The target is a homeobox-leucine zipper protein from vascular plants (Tracheophyta).

Target sequence: MLDGLEDKDSISIDEVEQNGDKKRRLSHNQVKALEKNFEVDNKLDPCKKVALAHELGLQPRQVAVWFQNRRARWKIKQLETDYNNLKANYESLRLNYGQLEQNKHSLTSEVIC

Starting binder sequence: QELYVRVRDVRAGPEDEDGIITIEVELELGGRPIRGTFELDAQEFDESRRDNPALAYLISDQIAALVRRLFGDRANVRVFYSASVLRRLQ

Co-folded model of the target and the binder:
């Protein structure tokens, strides 16, 4: 009996259970509805959780976990935006400083006999 | 209050019937071992693995939330990973 070799022919259960195991992922339409609701309000109080779960045919736990994960991605996007704004401001300041250095040099040359 | 948390281990359990993965973490704060769990959407987890910084941030955000529940909501939590832990999340 060779039961230790589960990755081959004698253990095709993984392929059969794959069909059964994927049953709980959110559908495209459910995700679209969740995204729409997140755009209106990215916070999830207990009443909204239950109401949204009932409306979409989901468990409240699925809604809660989805919002929690989506909020983390929203925070990453906020950080990227803030970084890009800061970087743009830095580049603008760097160019302005270079221009001020040029102006200072010109004024110093005027004073030197 | 600033708290520095070192992540000693992160383990992902199998996807359950609701399409959710339970993540187990072993943390260290000031030499104290701390254990906890949190849940992730399995599709989000799979997508985050394709973008490694997004996964690390997702996990770190949940660890920070767990630490705040234990030590105070106003704590500023900073999370550190070893390279070996990060590689297992890829």

All structures and binding outcomes here are computed predictions, not measurements.

Is it enhancing, neutral or detrimental to swap the starting binder's Asp16 to Gln, Ser48 to Glu, Leu58 to Asp and Gln62 to Ser? In this parent, Asp16 forms a salt bridge with target Arg61, Ser48 has no regular partner, Leu58 rests on target Asn69, and Gln62 hydrogen-bonds to target Gln68.

Strongly detrimental to predicted affinity, and no reliable binding arrangement emerges. Removing a salt bridge while putting charge at a packing position may explain it.

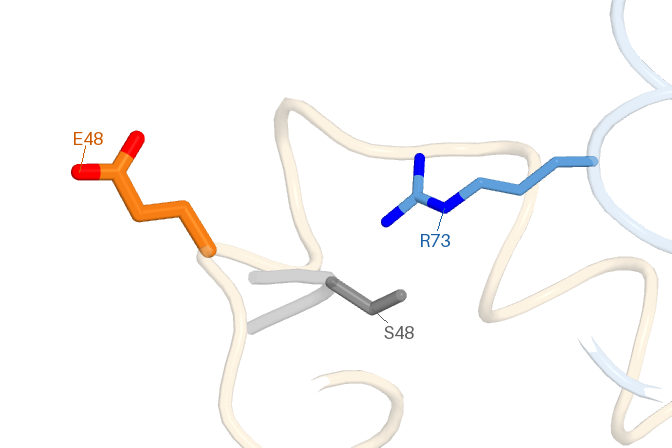
Ser48 to Glu on the parent's pose near target Arg73, with the old side chain gray, the new one orange and the target blue. Here and below, any dashes link polar atoms that lie close in one sampled model; the description keeps to bonds found in a majority of the models.

What happens to binding with Asp18 to Gly and Glu39 to Tyr? Both binder acids pair with target Arg61; Asp18 also touches target Gln62, and Glu39 meets target Val65 and Gln68.

Predicted binding deteriorates sharply, and the mutant cannot be placed with confidence. Target Arg61 probably depends on the negative charge these swaps remove.

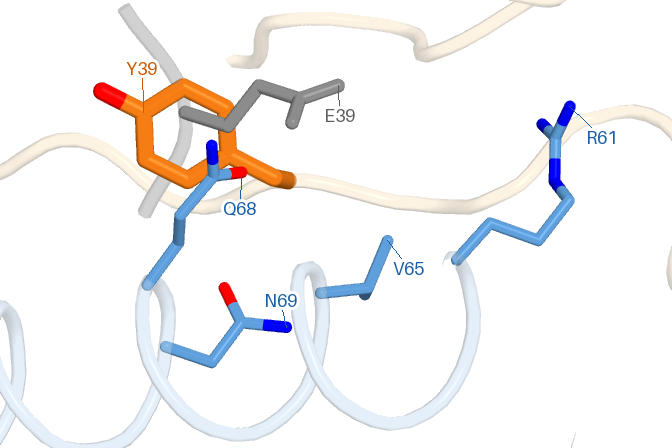
Glu39 to Tyr beside target Arg61, Val65, Gln68 and Asn69.

True or false: Ala54 to Tyr, Leu58 to Phe and Asp61 to Glu change binding very little? On the binder's second helix, Ala54 makes no lasting contact, Leu58 touches target Asn69, and Asp61 touches target Ala72 and pairs with target Lys75.

False; predicted binding improves, and this mutant becomes the parent. The binder shifts, and all three new residues reach target Ile76. Tyr54 also meets target Arg73, Phe58 covers target Asn69 and Ala72, and Glu61 lies against target Ala72 and Lys75 without the salt bridge. Larger side chains seem to cover this partly nonpolar helix face better.

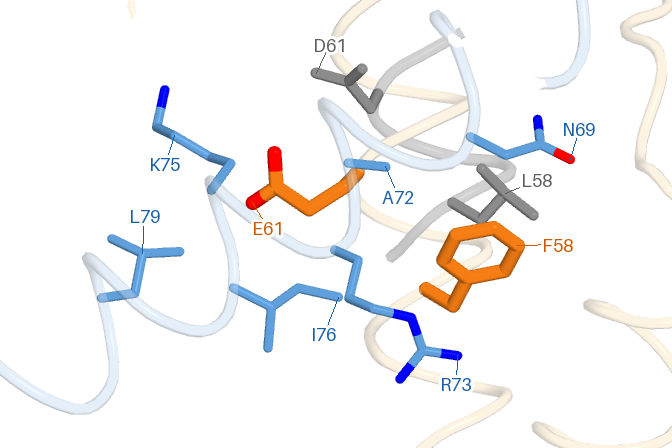
Leu58 to Phe and Asp61 to Glu facing target Asn69, Ala72, Lys75 and Ile76.

Tighter or looser after Ala42 to Gly, Gln43 to Ile and Tyr54 to Phe? In the binder's first helix, Ala42 grazes target Arg25 and Gln43 grazes target Arg25 and Leu26, while Tyr54 leans on target Arg73 and Ile76.

Much looser, by prediction, with no dependable pose. Glycine and branched isoleucine may unsettle that helix, though the lost tyrosine hydroxyl could also matter.

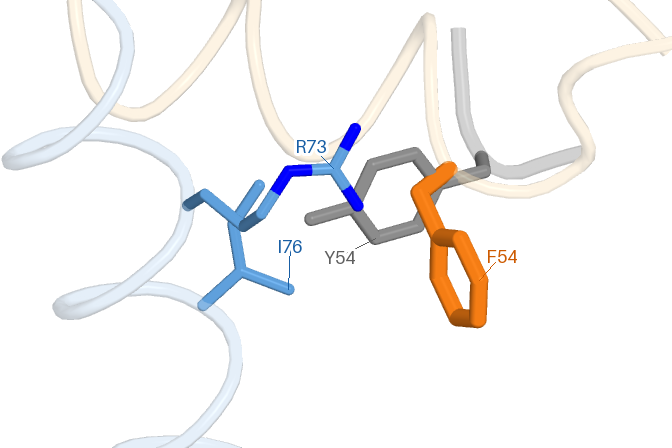
Tyr54 to Phe on the parent's pose, with target Arg73 and Ile76.

Which way does binding move with Glu39 to Pro, Glu61 to Lys and Arg69 to Asn? The parent's Glu39 engages target Arg61, Val65 and Asn69, its Glu61 lies against target Ala72, Lys75 and Ile76, and its Arg69 has no steady partner.

Steeply downward, in the prediction. Pro39 keeps only target Val65, and neither Lys61 nor Asn69 of the binder holds a contact. Proline loses both a salt bridge and a backbone hydrogen bond, and the new lysine is probably repelled by target Lys75.

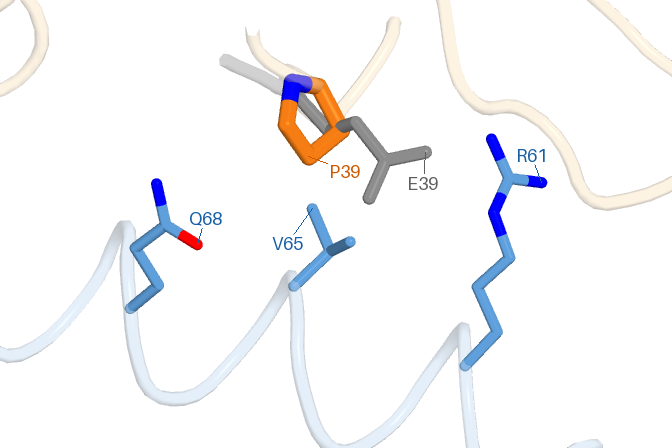
Glu39 to Pro with target Arg61, Val65 and Gln68.

Do Ile20 to Leu, Ala42 to Tyr, Tyr54 to Trp and Tyr57 to Trp make a better or a worse binder? Ile20, on the second strand, sits against target Arg61, Gln62 and Val65. Ala42 skims target Arg25, both tyrosines touch target Ile76, and Tyr54 also meets target Arg73.

A worse binder, as modelled. The tryptophans keep those partners and Tyr42 settles on target Arg25, but Leu20 misses target Gln62. In the shifted pose, binder Glu15 and Glu61 gain bonds to target Lys23 and Lys75, while binder Asp46 loses its salt bridge to target Arg25. The losses apparently outweigh the gains.

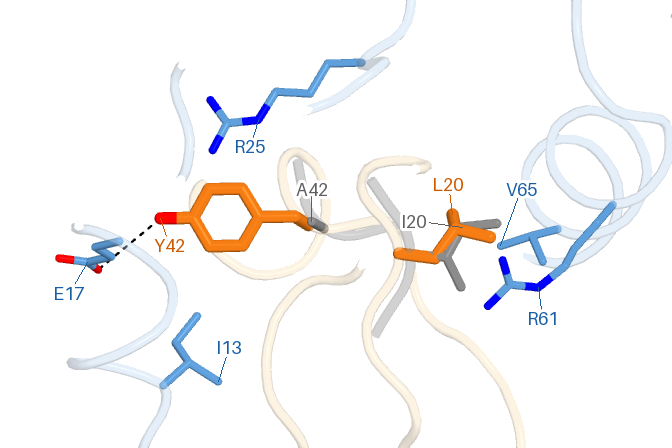
Ile20 to Leu and Ala42 to Tyr in the new pose, with target Arg25, Arg61 and Val65.

Are Glu15 to Lys and Tyr54 to Lys enhancing, neutral or detrimental? Glu15, in a binder loop, pairs with target Arg25, and Tyr54 rests on target Arg73 and Ile76.

Highly detrimental to computed affinity. The binder shifts, its Lys15 only brushes the target's Glu15 and Glu17, and its Lys54 finds no partner. Binder Gln43 gains a hydrogen bond to target Leu26, but binder Asp18 and Asp46 lose salt bridges to target Arg24 and Arg25. Added positive charge likely suits this basic surface poorly.

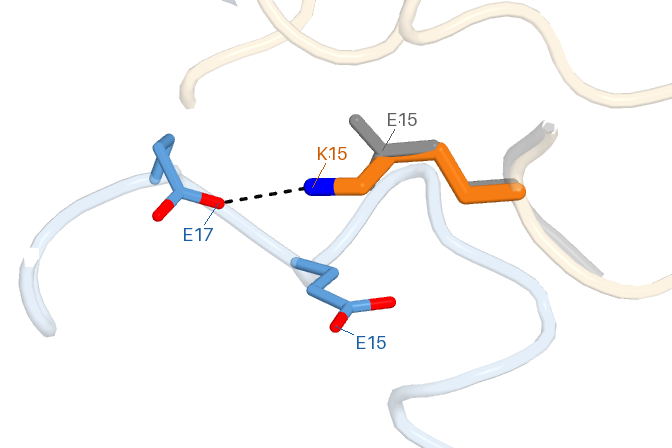
Binder Glu15 to Lys in the new pose, near target Glu15 and Glu17.

What becomes of binding with Glu15 to Val, Glu39 to Asp and Phe58 to Val? The binder's glutamates pair with target Arg25 and Arg61 respectively, and Phe58 spans target Asn69, Ala72 and Ile76.

It is expected to fall greatly, and no convincing complex forms. One charge vanishes, another loses reach and a broad ring is removed, any of which could be responsible.

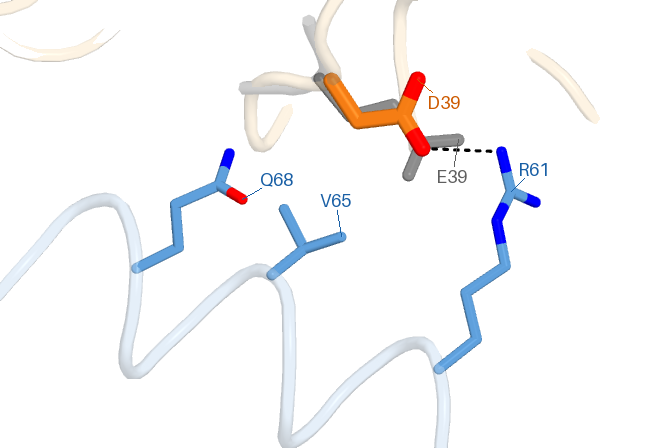
Glu39 to Asp with target Arg61, Val65 and Gln68.

True or false: Ile20 to Arg and Ala42 to Asp make little difference? Binder Ile20 nestles among target Arg61, Gln62 and Val65, while Ala42 just reaches target Arg25.

False; predicted binding deteriorates badly, leaving the pose uncertain. Arginine plausibly spoils the nonpolar fit on target Val65 and brings like charge beside target Arg61.

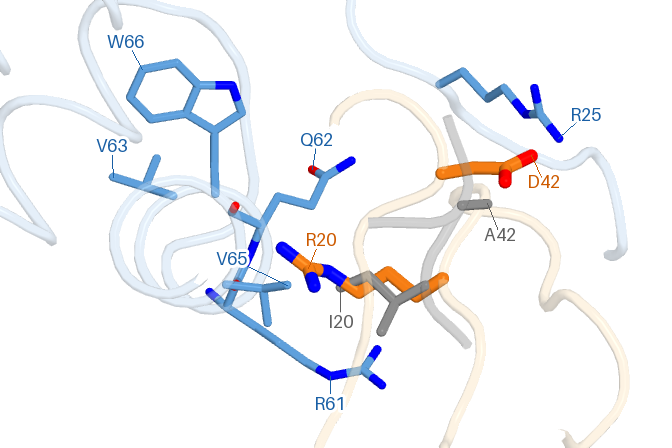
Ile20 to Arg and Ala42 to Asp on the parent's pose, with target Arg25, Arg61, Gln62 and Val65.

Tighter or looser after Leu40 to Ile and Gln43 to Asn? Leu40, on the binder's third strand, lightly touches target Val65 and Asn69, as Gln43 does target Arg25 and Leu26.

Tighter, by prediction, and this mutant is the new parent. Ile40 remains marginal, but Asn43 hydrogen-bonds to target Arg25 and the backbone of target Leu26. Binder Ala42 now presses on target Arg25, though binder Asp18 loses its salt bridge to target Arg24. The shorter amide may be better placed, but neither swap is tested alone.

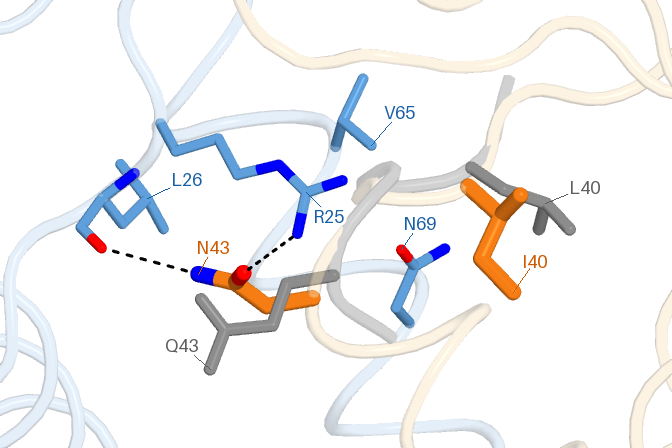
Gln43 to Asn and Leu40 to Ile with target Arg25, Leu26, Val65 and Asn69.

In which direction do Asp18 to Ser and Phe58 to Lys take binding? Binder Asp18 bonds to target Arg61 and Gln62, and Phe58 covers target Asn69, Ala72 and Ile76.

Far downward, as computed, with no trustworthy placement. Serine cannot supply the salt bridge, and lysine is probably a poor substitute for a ring on nonpolar side chains.

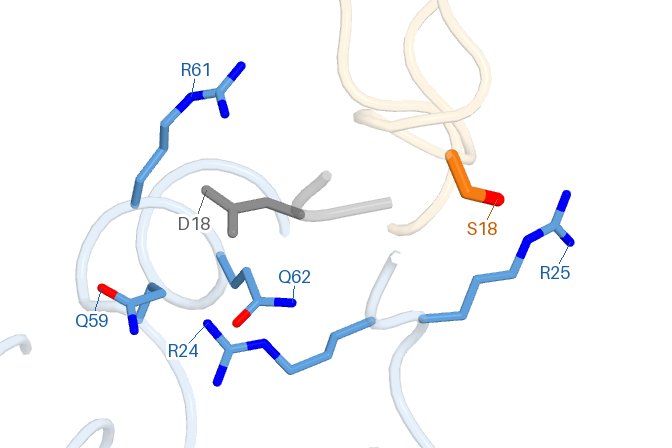
Asp18 to Ser on the parent's pose, near target Arg24, Arg61 and Gln62.

What happens when the binder carries Glu17 to Met, Ile40 to Leu and Ala42 to Val? Its Glu17 bonds backbone to backbone with target Arg24, Ile40 grazes target Val65 and Asn69, and Ala42 rests on target Arg25.

Modelled binding deteriorates greatly. The mutant docks differently, with Met17 on target Arg61 and neither Leu40 nor Val42 in steady contact. A less acidic loop or a branched residue in the first helix may disfavor the parent's arrangement.

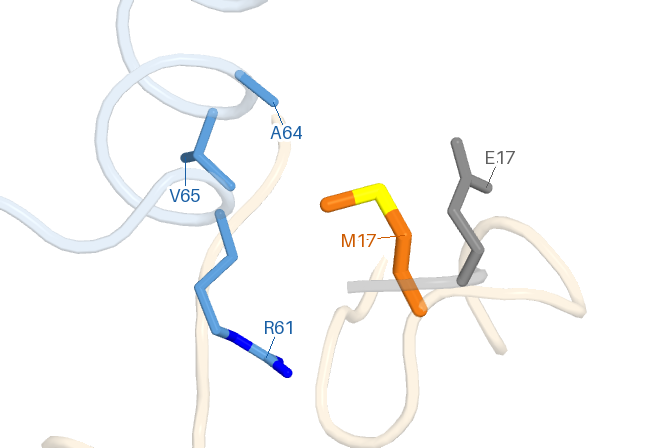
Glu17 to Met in the new pose, with target Arg61, Ala64 and Val65.

True or false: Glu24 to Arg and Ser48 to Leu change binding very little? Neither binder residue, on the second strand and first helix respectively, consistently touches the target.

True; predicted binding stays about level, and the parent is kept. Both new side chains also lack steady contacts, which probably explains the tolerance. A shift brings binder Glu44 and Phe58 against target Arg73 and bonds binder Tyr54 to target Glu80, without evident benefit.

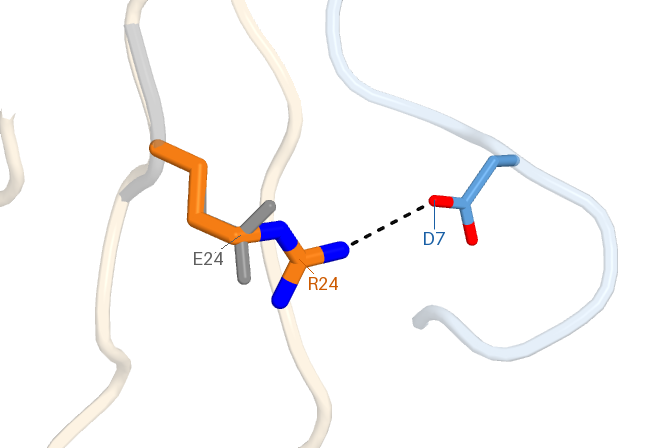
Binder Glu24 to Arg in the new pose, with target Asp7.

Tighter or looser after Glu15 to Asp and Glu17 to Phe? Binder Glu15 lies along target Lys23 and pairs with target Arg25, while Glu17 holds the backbone of target Arg24.

Far looser, in the prediction, and no clear pose is found. Aspartate may be too short for the salt bridge, and phenylalanine removes a charge beside a basic stretch.

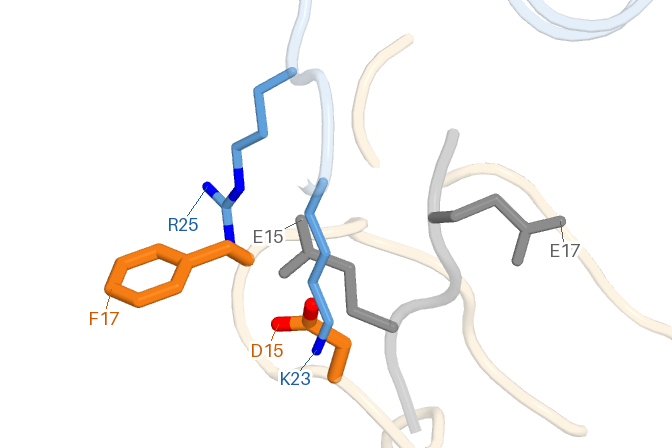
Glu17 to Phe and Glu15 to Asp on the parent's pose, with target Lys23 and Arg25.

Which way does binding go with Glu15 to Gln and Asn43 to Val? Both binder residues hold target Arg25, by a salt bridge and a hydrogen bond respectively, and Asn43 also bonds to target Leu26.

Sharply downward, as predicted. Gln15 merely skims target Lys23 and Arg24. Val43 touches target Arg25 without hydrogen bonding, and binder Ala42 loses its hold there. The polar network around that arginine appears to matter.

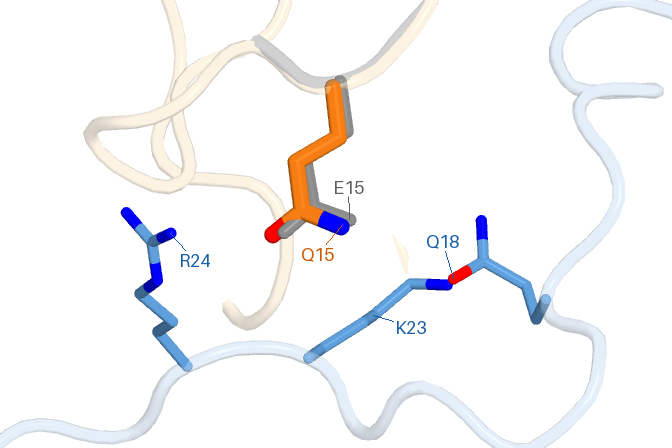
Glu15 to Gln in the new pose, with target Gln18, Lys23 and Arg24.

Is the binder better or worse for Glu15 to Asp, Glu17 to Leu, Glu39 to Asp and Glu44 to Tyr? Its Glu15, Glu39 and Glu44 pair with target Arg25, Arg61 and Arg73 respectively, and Glu17 bonds to the backbone of target Arg24.

Much worse, by computation, with no settled pose. Shortening two acids and removing two others probably weakens charge pairing across the interface.

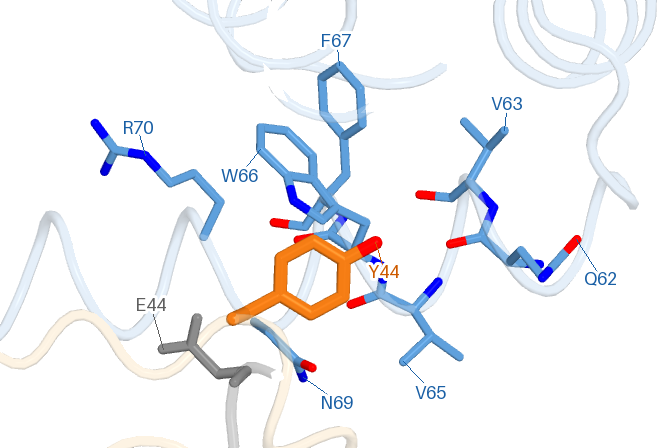
Glu44 to Tyr on the parent's pose, near target Val65, Trp66, Asn69 and Arg70.

Are Glu15 to Arg, Glu39 to Asp and Glu44 to Arg enhancing, neutral or detrimental? These binder acids form salt bridges with target Arg25, Arg61 and Arg73, in that order.

Severely detrimental to predicted affinity, and the binder's position is unresolved. The two charge reversals would set arginine against arginine, likely turning attraction into repulsion.

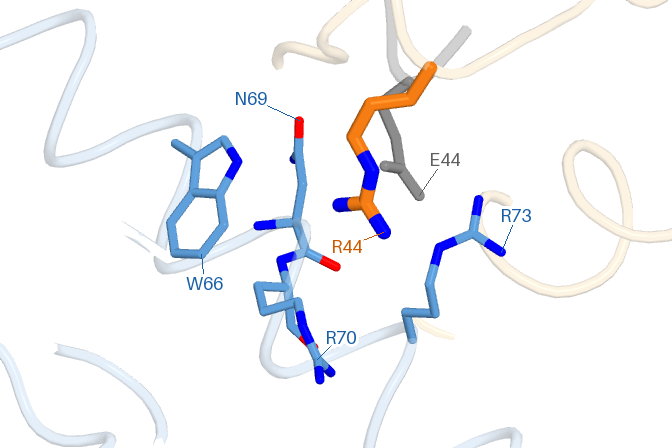
Glu44 to Arg on the parent's pose, with target Trp66, Asn69, Arg70 and Arg73.

How does binding respond to Glu17 to Asn, Asp18 to Thr and Glu39 to Asp? Binder Glu17 meets the backbone of target Arg24, while Asp18 and Glu39 share target Arg61 and bond to target Gln62 and Asn69 respectively.

It is predicted to deteriorate greatly, with no credible docking. Target Arg61 would lose one acidic partner and have another shortened, a plausible cause.

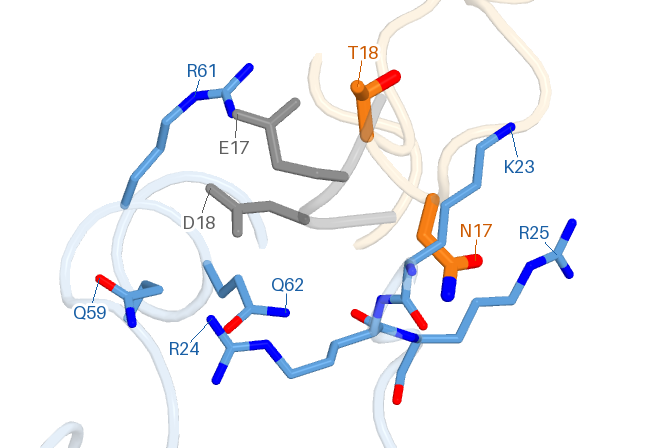
Asp18 to Thr and Glu17 to Asn on the parent's pose, near target Arg24, Arg61 and Gln62.

True or false: Asp9 to Arg, Pro53 to Val, Tyr57 to Met and Gln62 to Met leave binding much the same? Binder Asp9 and Pro53 have no regular target partners, Tyr57 touches target Ile76, and binder Gln62 hydrogen-bonds to target Gln68.

False; predicted binding improves, and all four swaps are kept. Met57 stays on target Ile76, and Met62 trades the hydrogen bond for contact with target Ala72. Flexible nonpolar side chains may suit this patch, although Arg9 and Val53, still without steady contacts, could help indirectly.

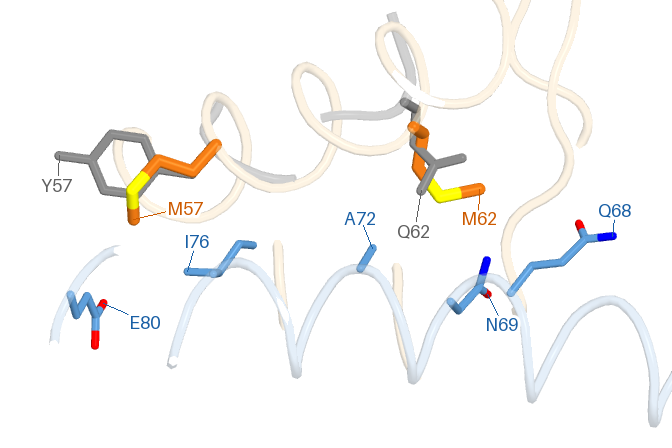
Gln62 to Met and Tyr57 to Met with target Gln68, Ala72 and Ile76.

This last mutant is the best design overall, with a confidently modelled interface and far better predicted binding than the start. It carries Asp9 to Arg, Leu40 to Ile, Gln43 to Asn, Pro53 to Val, Ala54 to Tyr, Tyr57 to Met, Leu58 to Phe, Asp61 to Glu and Gln62 to Met.

Final binder sequence: QELYVRVRRVRAGPEDEDGIITIEVELELGGRPIRGTFEIDANEFDESRRDNVYLAMFISEMIAALVRRLFGDRANVRVFYSASVLRRLQ

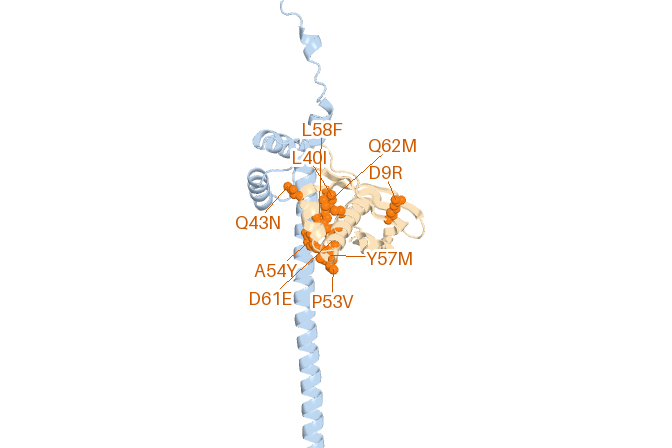
The final complex, with the target pale blue, the binder pale orange and side chains that differ from the start as orange spheres.

The predictions favor a binder that meets this target's arginines with acids: Glu15 and Asp46 for target Arg25; Asp16, Asp18 and Glu39 for target Arg61; and Glu44 for target Arg73. They also favor a small Ala42 and a hydrogen-bonding Asn43 beside target Arg25, and a nonpolar Ile20 against target Val65. Backbone hydrogen bonds tie binder Glu17 to target Arg24, and binder Glu39 and Asp41 to target Asn69. On the binder's second helix, the preference is for aromatic or long side chains (Tyr54, Met57, Phe58, Glu61 and Met62) that together cover target Ala72 and Ile76.

Because swaps always come in groups here, lessons about single positions are inferences. The predictions disfavor removing or reversing the acids that face arginines, shortening binder Glu15 or Glu39, and placing charge at binder position 20 or 58 or lysine at 54 or 61. Extra bulk is no sure gain either, since the mutant with two tryptophans is expected to bind less well than its parent.